Designing a minibinder against the acetylase RimI

The target, ribosomal protein S18 acetylase RimI from Halomicrobium zhouii: MASDLHVREYQKSDAERILSVHEAAFRASGIEFVPEAAVDEELRDVTESYLDSGGTFLVGVVDGEIVATGGYRPRVDEVAEVGHLRVHPDHQRCGHATTLMDAIEGRAMDEGFAALALWTHEALVAAQALYEGRGYEERARTAHPATGDEMIHYRKNF

The starting binder, 88 residues long: MARKKKRKKKKSKKEQKIKQYMDDFLEFFITFLEKVEEMHSELEKFVEENPGNPEAIIKFAKKLLKWMKKNIKMLEKMLEKIEKALNQ

Here is the predicted structure of the unmutated complex.
Amino acid sequence: MASDLHVREYQKSDAERILSVHEAAFRASGIEFVPEAAVDEELRDVTESYLDSGGTFLVGVVDGEIVATGGYRPRVDEVAEVGHLRVHPDHQRCGHATTLMDAIEGRAMDEGFAALALWTHEALVAAQALYEGRGYEERARTAHPATGDEMIHYRKNF
Amino acid sequence: MARKKKRKKKKSKKEQKIKQYMDDFLEFFITFLEKVEEMHSELEKFVEENPGNPEAIIKFAKKLLKWMKKNIKMLEKMLEKIEKALNQ
Repeated sequence: MASDLHVREYQKSDAERILSVHEAAFRASGIEFVPEAAVDEELRDVTESYLDSGGTFLVGVVDGEIVATGGYRPRVDEVAEVGHLRVHPDHQRCGHATTLMDAIEGRAMDEGFAALALWTHEALVAAQALYEGRGYEERARTAHPATGDEMIHYRKNF
Repeated sequence: MARKKKRKKKKSKKEQKIKQYMDDFLEFFITFLEKVEEMHSELEKFVEENPGNPEAIIKFAKKLLKWMKKNIKMLEKMLEKIEKALNQ
């Protein structure tokens, strides 16, 4: 039996672990980094980027270690945007992304949002399959200005 | 918190489609503006780091302008989609 993921809210002491999970997941993805792109300024201050705007940021813990992250925040009208949804590569394929998405979707619905939206990289095929399997639909694509890689916009109406 | 108030009444399918297309446009536009701001910072840094290489700076700037043009075209297509939905 795989260890259960314990989902809880972000604490300021989590900042370095969250960055480490993000970096590890990105390195394992095979996506080429521009050096500045490997550092996400929003993850340096989750309070400013998510909490101050009325959003929520969650972490998933296994055996005392943060192995997953994901947040959402109001974006337009009644739509919230999911961001920084990551699972450490050593803990993937254990259902953790599903567990986090269940928590995110449930909380967003309880808070009165009508939809969730997100952007994901074209190379993250497993993530795309996860979103599509959960009822998200592709709405748009745009190329990253530095790399030319496509980012895909997904949305799920509740 | 306050978002758990009364849910809005269900709109017609046409109204729901237009609202969703408008949300799509706004999401894309806001994301585009954020990326433009990032690119401005990247261009300034690139110029500072390449003071003796105008050819590299021009190549970088042309790549950014091409990207902006492509995104503006996408925004135009999204507006056309809204216009068509309004006229159905």

The site consists of target strands and adjoining loops, with positive side chains (Arg75, Arg139, Arg155), acidic ones (Asp77, Glu78) and nonpolar surfaces (Val76, Val79, Trp119, Pro145). The binder meets it mainly with its first helix. Every structure and effect on binding here is a computed prediction, presumably a reasonable guess, and none has been measured.

Trial 1. Q: In the starting binder, loop residue Arg7 has no lasting target contact, Lys19 in the first helix pairs with target Asp77, and Met74 in the second grazes target Arg141. What does p.Arg7His/p.Lys19Leu/p.Met74Lys do? A: It is predicted to be tolerated, and the starting design remains the running best. His7 and Leu19 make no lasting contact, while Lys74 hydrogen-bonds to the Arg141 backbone. That bond may offset the lost salt bridge, or neither may matter much.

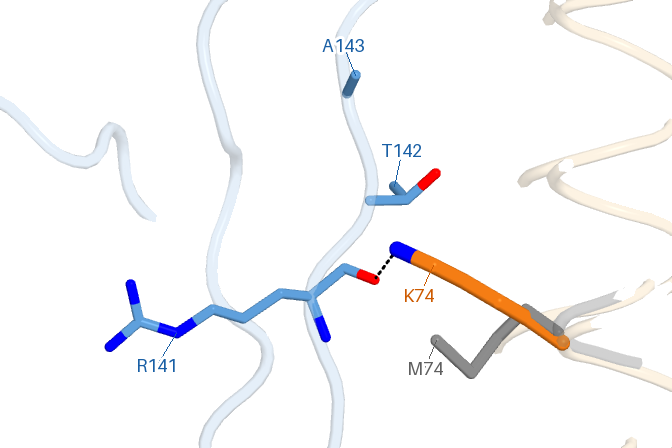
The p.Met74Lys edit beside target Arg141, Thr142 and Ala143, with the old side chain gray, the new one orange and target residues blue. Here and below, any dashes link polar atoms that lie close in one sampled model; the description keeps to bonds found in a majority of the models.

Trial 2. Q: Binder Gln20, in the first helix, rests against target Arg139 and hydrogen-bonds to Asn157. How does p.Gln20Asp fare? A: It outperforms the start in silico and is carried forward. Asp20 hydrogen-bonds through its backbone to target Arg155, whose salt bridge moves from binder Asp23 to Asp24. Extra negative charge probably suits this arginine-rich patch.

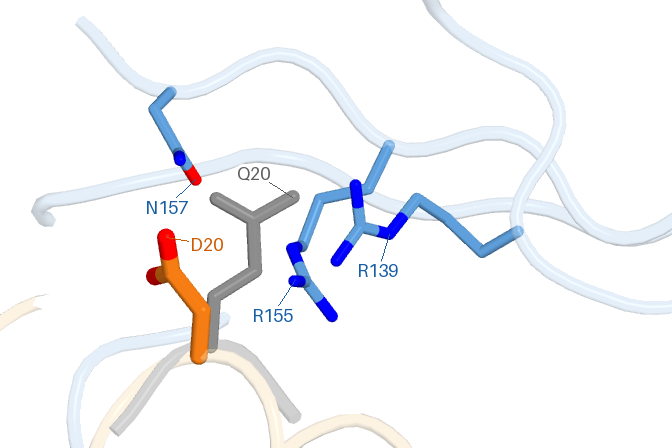
The p.Gln20Asp edit with target Arg139, Arg155 and Asn157.

Trial 3. Q: Further along that helix, binder Ile30 leans on target Arg75. What follows from p.Ile30Leu? A: The edit is predicted to be tolerated, without displacing the running best. Leucine touches the same arginine, so the two similarly sized nonpolar side chains seem interchangeable here.

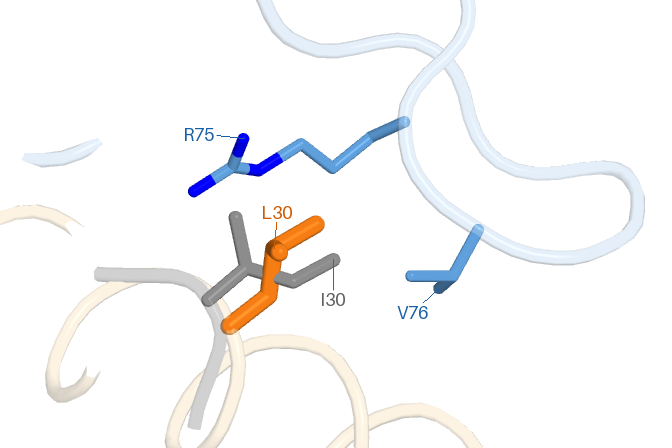
The p.Ile30Leu edit with target Arg75 and Val76.

Trial 4. Q: In the first helix, binder Asp23 touches target Val76 and Val79 near the like-charged Asp77, Ile30 meets Arg75, and Lys45 has no stable partner. What about p.Asp23Gln/p.Ile30Val/p.Lys45Arg? A: The set is predicted to be advantageous, and all three edits are kept. Gln23 hydrogen-bonds to the Val76 backbone and touches Val79 and Arg155, Val30 meets Val76, and Arg45 stays unpartnered. Binder Lys19 loses its salt bridge. Relief of repulsion from Asp77 is a plausible reason for the gain, though no edit is isolated.

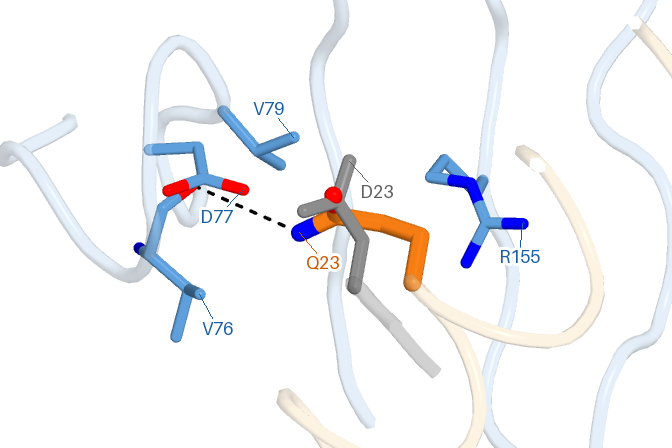
The p.Asp23Gln edit with target Val76, Asp77, Val79 and Arg155.

Trial 5. Q: Binder Glu27, midway along the first helix, lies against target Val76 and His153, hydrogen-bonds to the latter and pairs with Arg155. How does p.Glu27Met compare? A: It comes out level in silico and is not adopted. Methionine gives up the polar bonds but spreads across target Arg75, Val76, Val79, Glu81 and His153. Broader packing may compensate for the missing charge.

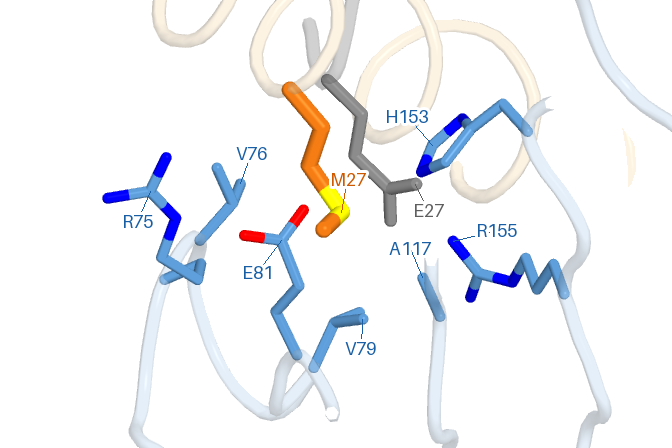
The p.Glu27Met edit with target Arg75, Val76, Val79, Glu81, His153 and Arg155.

Trial 6. Q: Binder Glu34, in the first helix, forms a salt bridge with target Arg75. What happens with p.Glu34Asp? A: The shorter acid is predicted to be tolerated, and the running best stands. Asp34 keeps the bridge, presumably because the long, flexible arginine can reach either side chain.

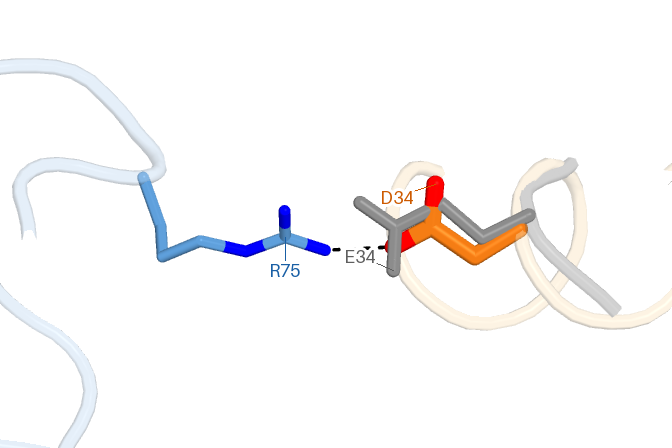
The p.Glu34Asp edit with target Arg75.

Trial 7. Q: In the first helix, binder Asp20 now bonds to target Arg155 and Asn157, Asp24 pairs with Arg139 and Arg155, and Leu26 touches Val76. What is the effect of p.Asp20Tyr/p.Asp24Ala/p.Leu26His? A: The combination is predicted to be severely damaging and is discarded. The binder can no longer be placed reliably, so its new contacts are unknown. Removing both acids from the arginine patch is a likely cause, but His26 could contribute.

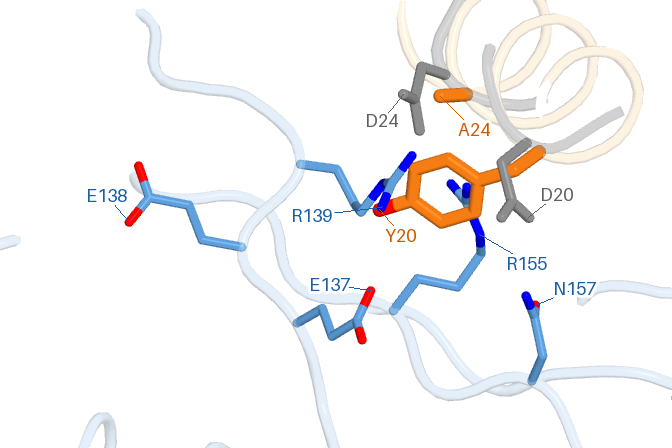
The p.Asp20Tyr and p.Asp24Ala edits, overlaid on the earlier design's pose, near target Arg139, Arg155 and Asn157.

Trial 8. Q: Binder Gln23 hydrogen-bonds to the backbone of target Val76 and contacts Val79 and Arg155. Where does p.Gln23Trp lead? A: It outperforms the running best in silico and replaces it. Trp23 hydrogen-bonds to target Asp77 and covers Val79, Ala114, Ala115 and Arg155, while binder Lys19 gains a salt bridge to Glu78. The indole probably fits because it combines a broad nonpolar face with an NH that can serve a nearby acid.

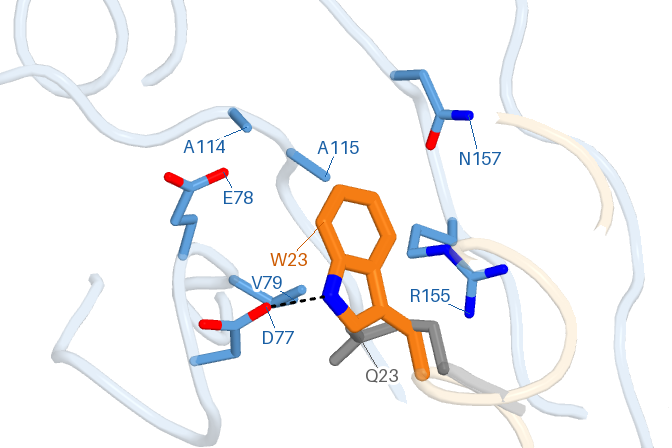
The p.Gln23Trp edit with target Asp77, Val79, Ala114, Ala115 and Arg155.

Trial 9. Q: Binder Asp24 makes salt bridges to target Arg139 and Arg155. What does p.Asp24His do? A: It underperforms badly in silico, and Asp24 stays. No trustworthy arrangement of the complex emerges. Since this edit comes alone, position 24 is directly implicated. Histidine, like the alanine in trial 7, lacks the negative charge that the arginines appear to need.

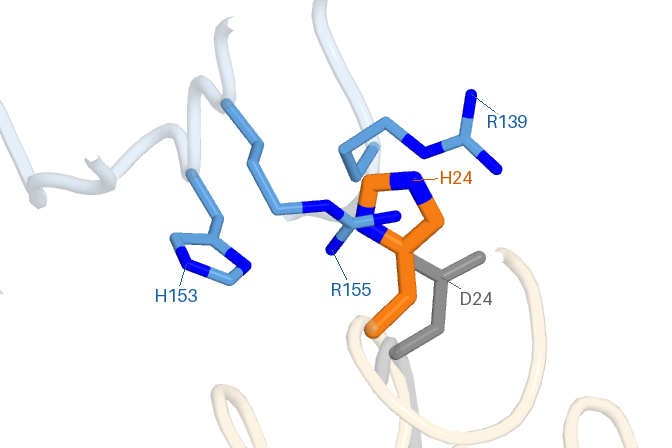
The p.Asp24His edit, overlaid on the earlier design's pose, with target Arg139, His153 and Arg155.

Trial 10. Q: Along the first helix, binder Lys19 pairs with target Glu78, Phe28 sits against Trp119, Ala140 and Thr142, and Glu34 pairs with Arg75. How does p.Lys19Leu/p.Phe28Met/p.Glu34Asp fare? A: It is predicted to be heavily damaging and is dropped. The binder's position becomes too uncertain to read contacts. Leu19 and Asp34 appeared in earlier variants without net harm, so suspicion falls on losing the flat ring of Phe28. Those variants had different backgrounds, however, and a combined effect remains possible.

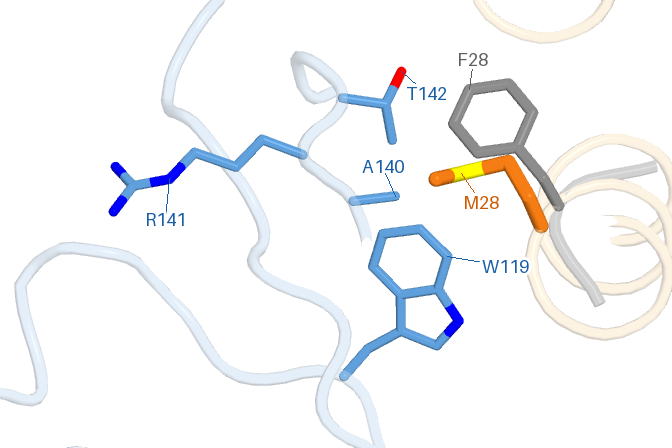
The p.Phe28Met edit, overlaid on the earlier design's pose, with target Trp119, Ala140 and Thr142.

Trial 11. Q: Binder Val30 contacts target Arg75 and Val76, while Lys35, later in the same helix, touches Pro145. What comes of p.Val30Leu/p.Lys35Trp? A: The pair is predicted to be advantageous and joins the running best. Leu30 touches Arg75, and Trp35 reaches across target Trp119, Thr142, His144, Pro145 and Met151. Binder Met39 also gains contact with Ala146. The large ring's coverage of this fairly nonpolar patch is the likelier explanation, although neither edit is tested alone in this background.

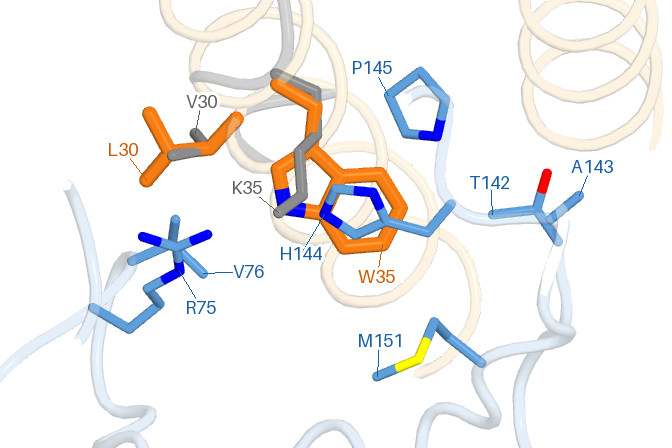
The p.Val30Leu and p.Lys35Trp edits with target Arg75, Val76, Thr142, His144, Pro145 and Met151.

Trial 12. Q: In the first helix, binder Asp20 engages target Arg155 and Asn157, Glu34 pairs with Arg75, and Glu38 brushes His144. What about p.Asp20Thr/p.Glu34His/p.Glu38Lys? A: The variant underperforms by a wide margin in silico and is set aside. It yields no dependable model of the complex. Removing three acids and adding a lysine probably spoils the charge match with the target's arginines, but the blame cannot be divided among the edits.

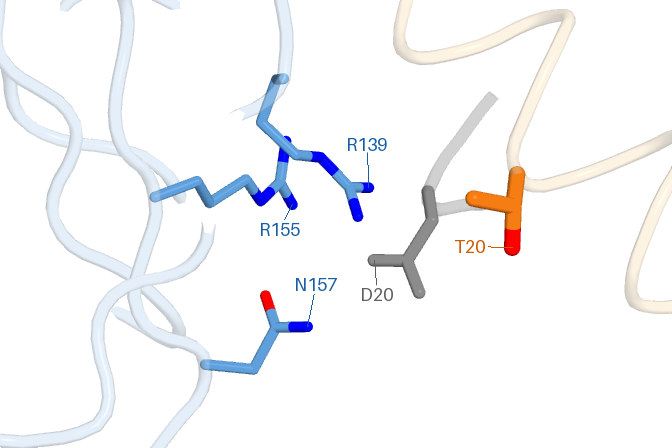
The p.Asp20Thr edit with target Arg139, Arg155 and Asn157.

Trial 13. Q: Binder Leu30 rests against target Arg75. What does p.Leu30Phe change? A: The ring is predicted to be tolerated, with no clear gain, so leucine stays. Phe30 touches both Arg75 and Val76, while binder Thr31 loses a hydrogen bond to Arg75. The position seems to accept nonpolar side chains of various sizes.

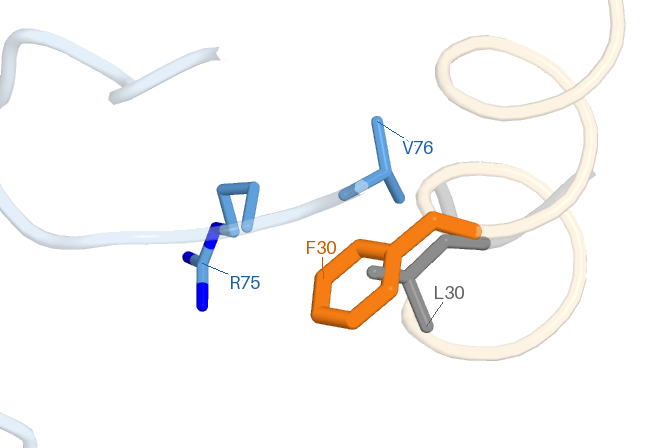
The p.Leu30Phe edit with target Arg75 and Val76.

Trial 14. Q: Binder Met78, in the second helix, only skims target Ala140. How does p.Met78Ile compare? A: The two designs are about equal in silico, and Met78 is retained. Ile78 has no persistent target contact, while binder Met74 comes to touch Thr142. The original contact was probably too marginal to matter.

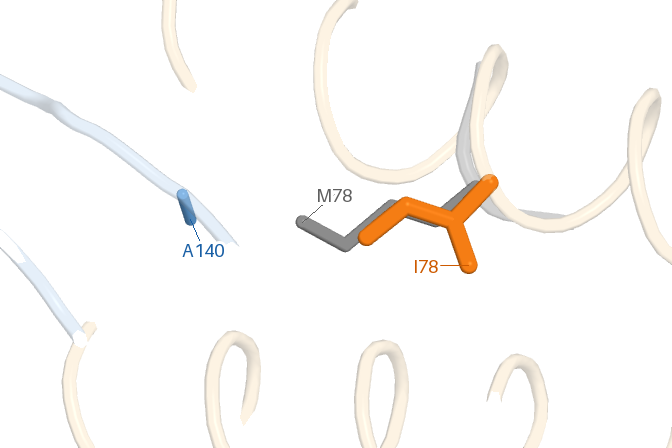
The p.Met78Ile edit with target Ala140.

Trial 15. Q: Binder Glu38, in the first helix, makes glancing contact with target His144. What follows from p.Glu38Asp? A: It is predicted to be tolerated and leaves the running best unchanged. The shorter Asp38 has no regular partner, suggesting that the contact contributes little. Because both residues are acids, this does not test the role of charge.

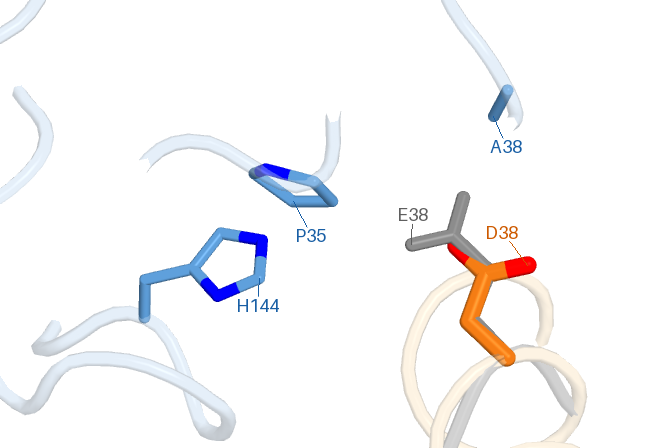
The p.Glu38Asp edit with target Pro35, Ala38 and His144.

Trial 16. Q: Binder Asn71, in the second helix, hydrogen-bonds to target Thr142. What is the effect of p.Asn71Asp? A: It is predicted to be damaging, and Asn71 stays. Asp71 keeps the hydrogen bond, so the local contacts do not explain the loss. Elsewhere, binder Glu27 leaves target Val76, His153 and Arg155 to pair with Arg75, close to the like-charged Glu81. That shift may contribute, as may the cost of partly burying a charge at position 71.

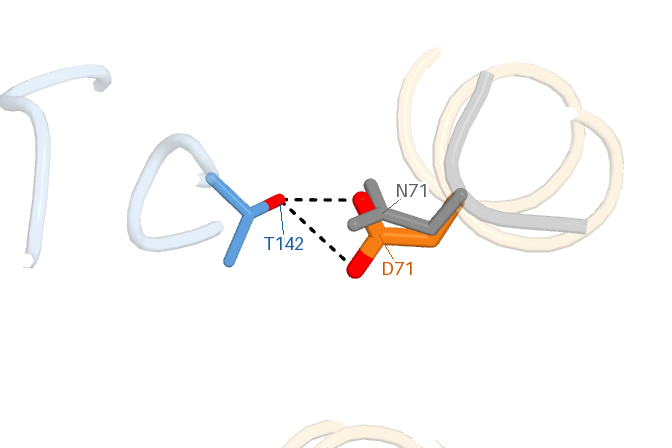
The p.Asn71Asp edit with target Thr142.

The best design overall comes from trial 11 and carries p.Gln20Asp/p.Asp23Trp/p.Ile30Leu/p.Lys35Trp/p.Lys45Arg relative to the start. It far outperforms the starting binder in silico, and its interface is predicted with confidence.

Its sequence: MARKKKRKKKKSKKEQKIKDYMWDFLEFFLTFLEWVEEMHSELERFVEENPGNPEAIIKFAKKLLKWMKKNIKMLEKMLEKIEKALNQ

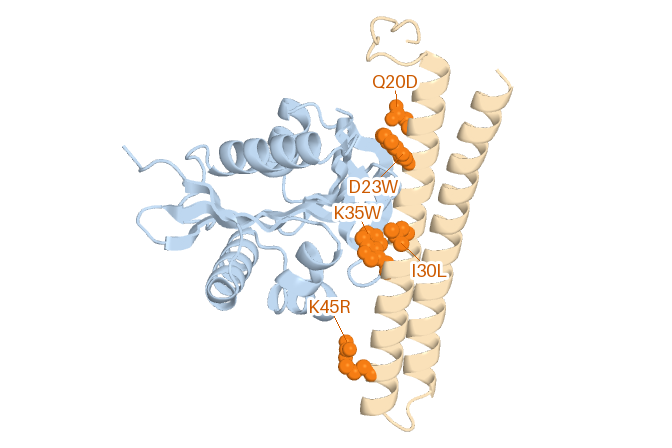
The whole final complex, with the target pale blue, the binder pale orange and side chains that differ from the start as orange spheres.

For this target, the predictions favor a helix that presents acids to the arginines and aromatic rings to the nonpolar patches. Binder Asp24, facing target Arg139 and Arg155, is the clearest requirement, supported by Asp20 near Arg155 and Asn157. Tryptophan is favored at binder position 23, beside target Asp77, Val79, Ala114 and Ala115. On less direct evidence, so are Trp35, between target Trp119 and Pro145, and Phe28, against Trp119, Ala140 and Thr142.

Other binder positions allow more freedom in the models: glutamate or methionine at 27, a nonpolar residue at 30, and either acid at 34, opposite target Arg75. The marginal contacts at 38 and 78 appear dispensable. The predictions argue against stripping acids from the arginine-facing surface and against swapping the neutral Asn71 for aspartate. More tentatively, they discourage giving up the ring at 28 or placing an acid at 23, next to target Asp77.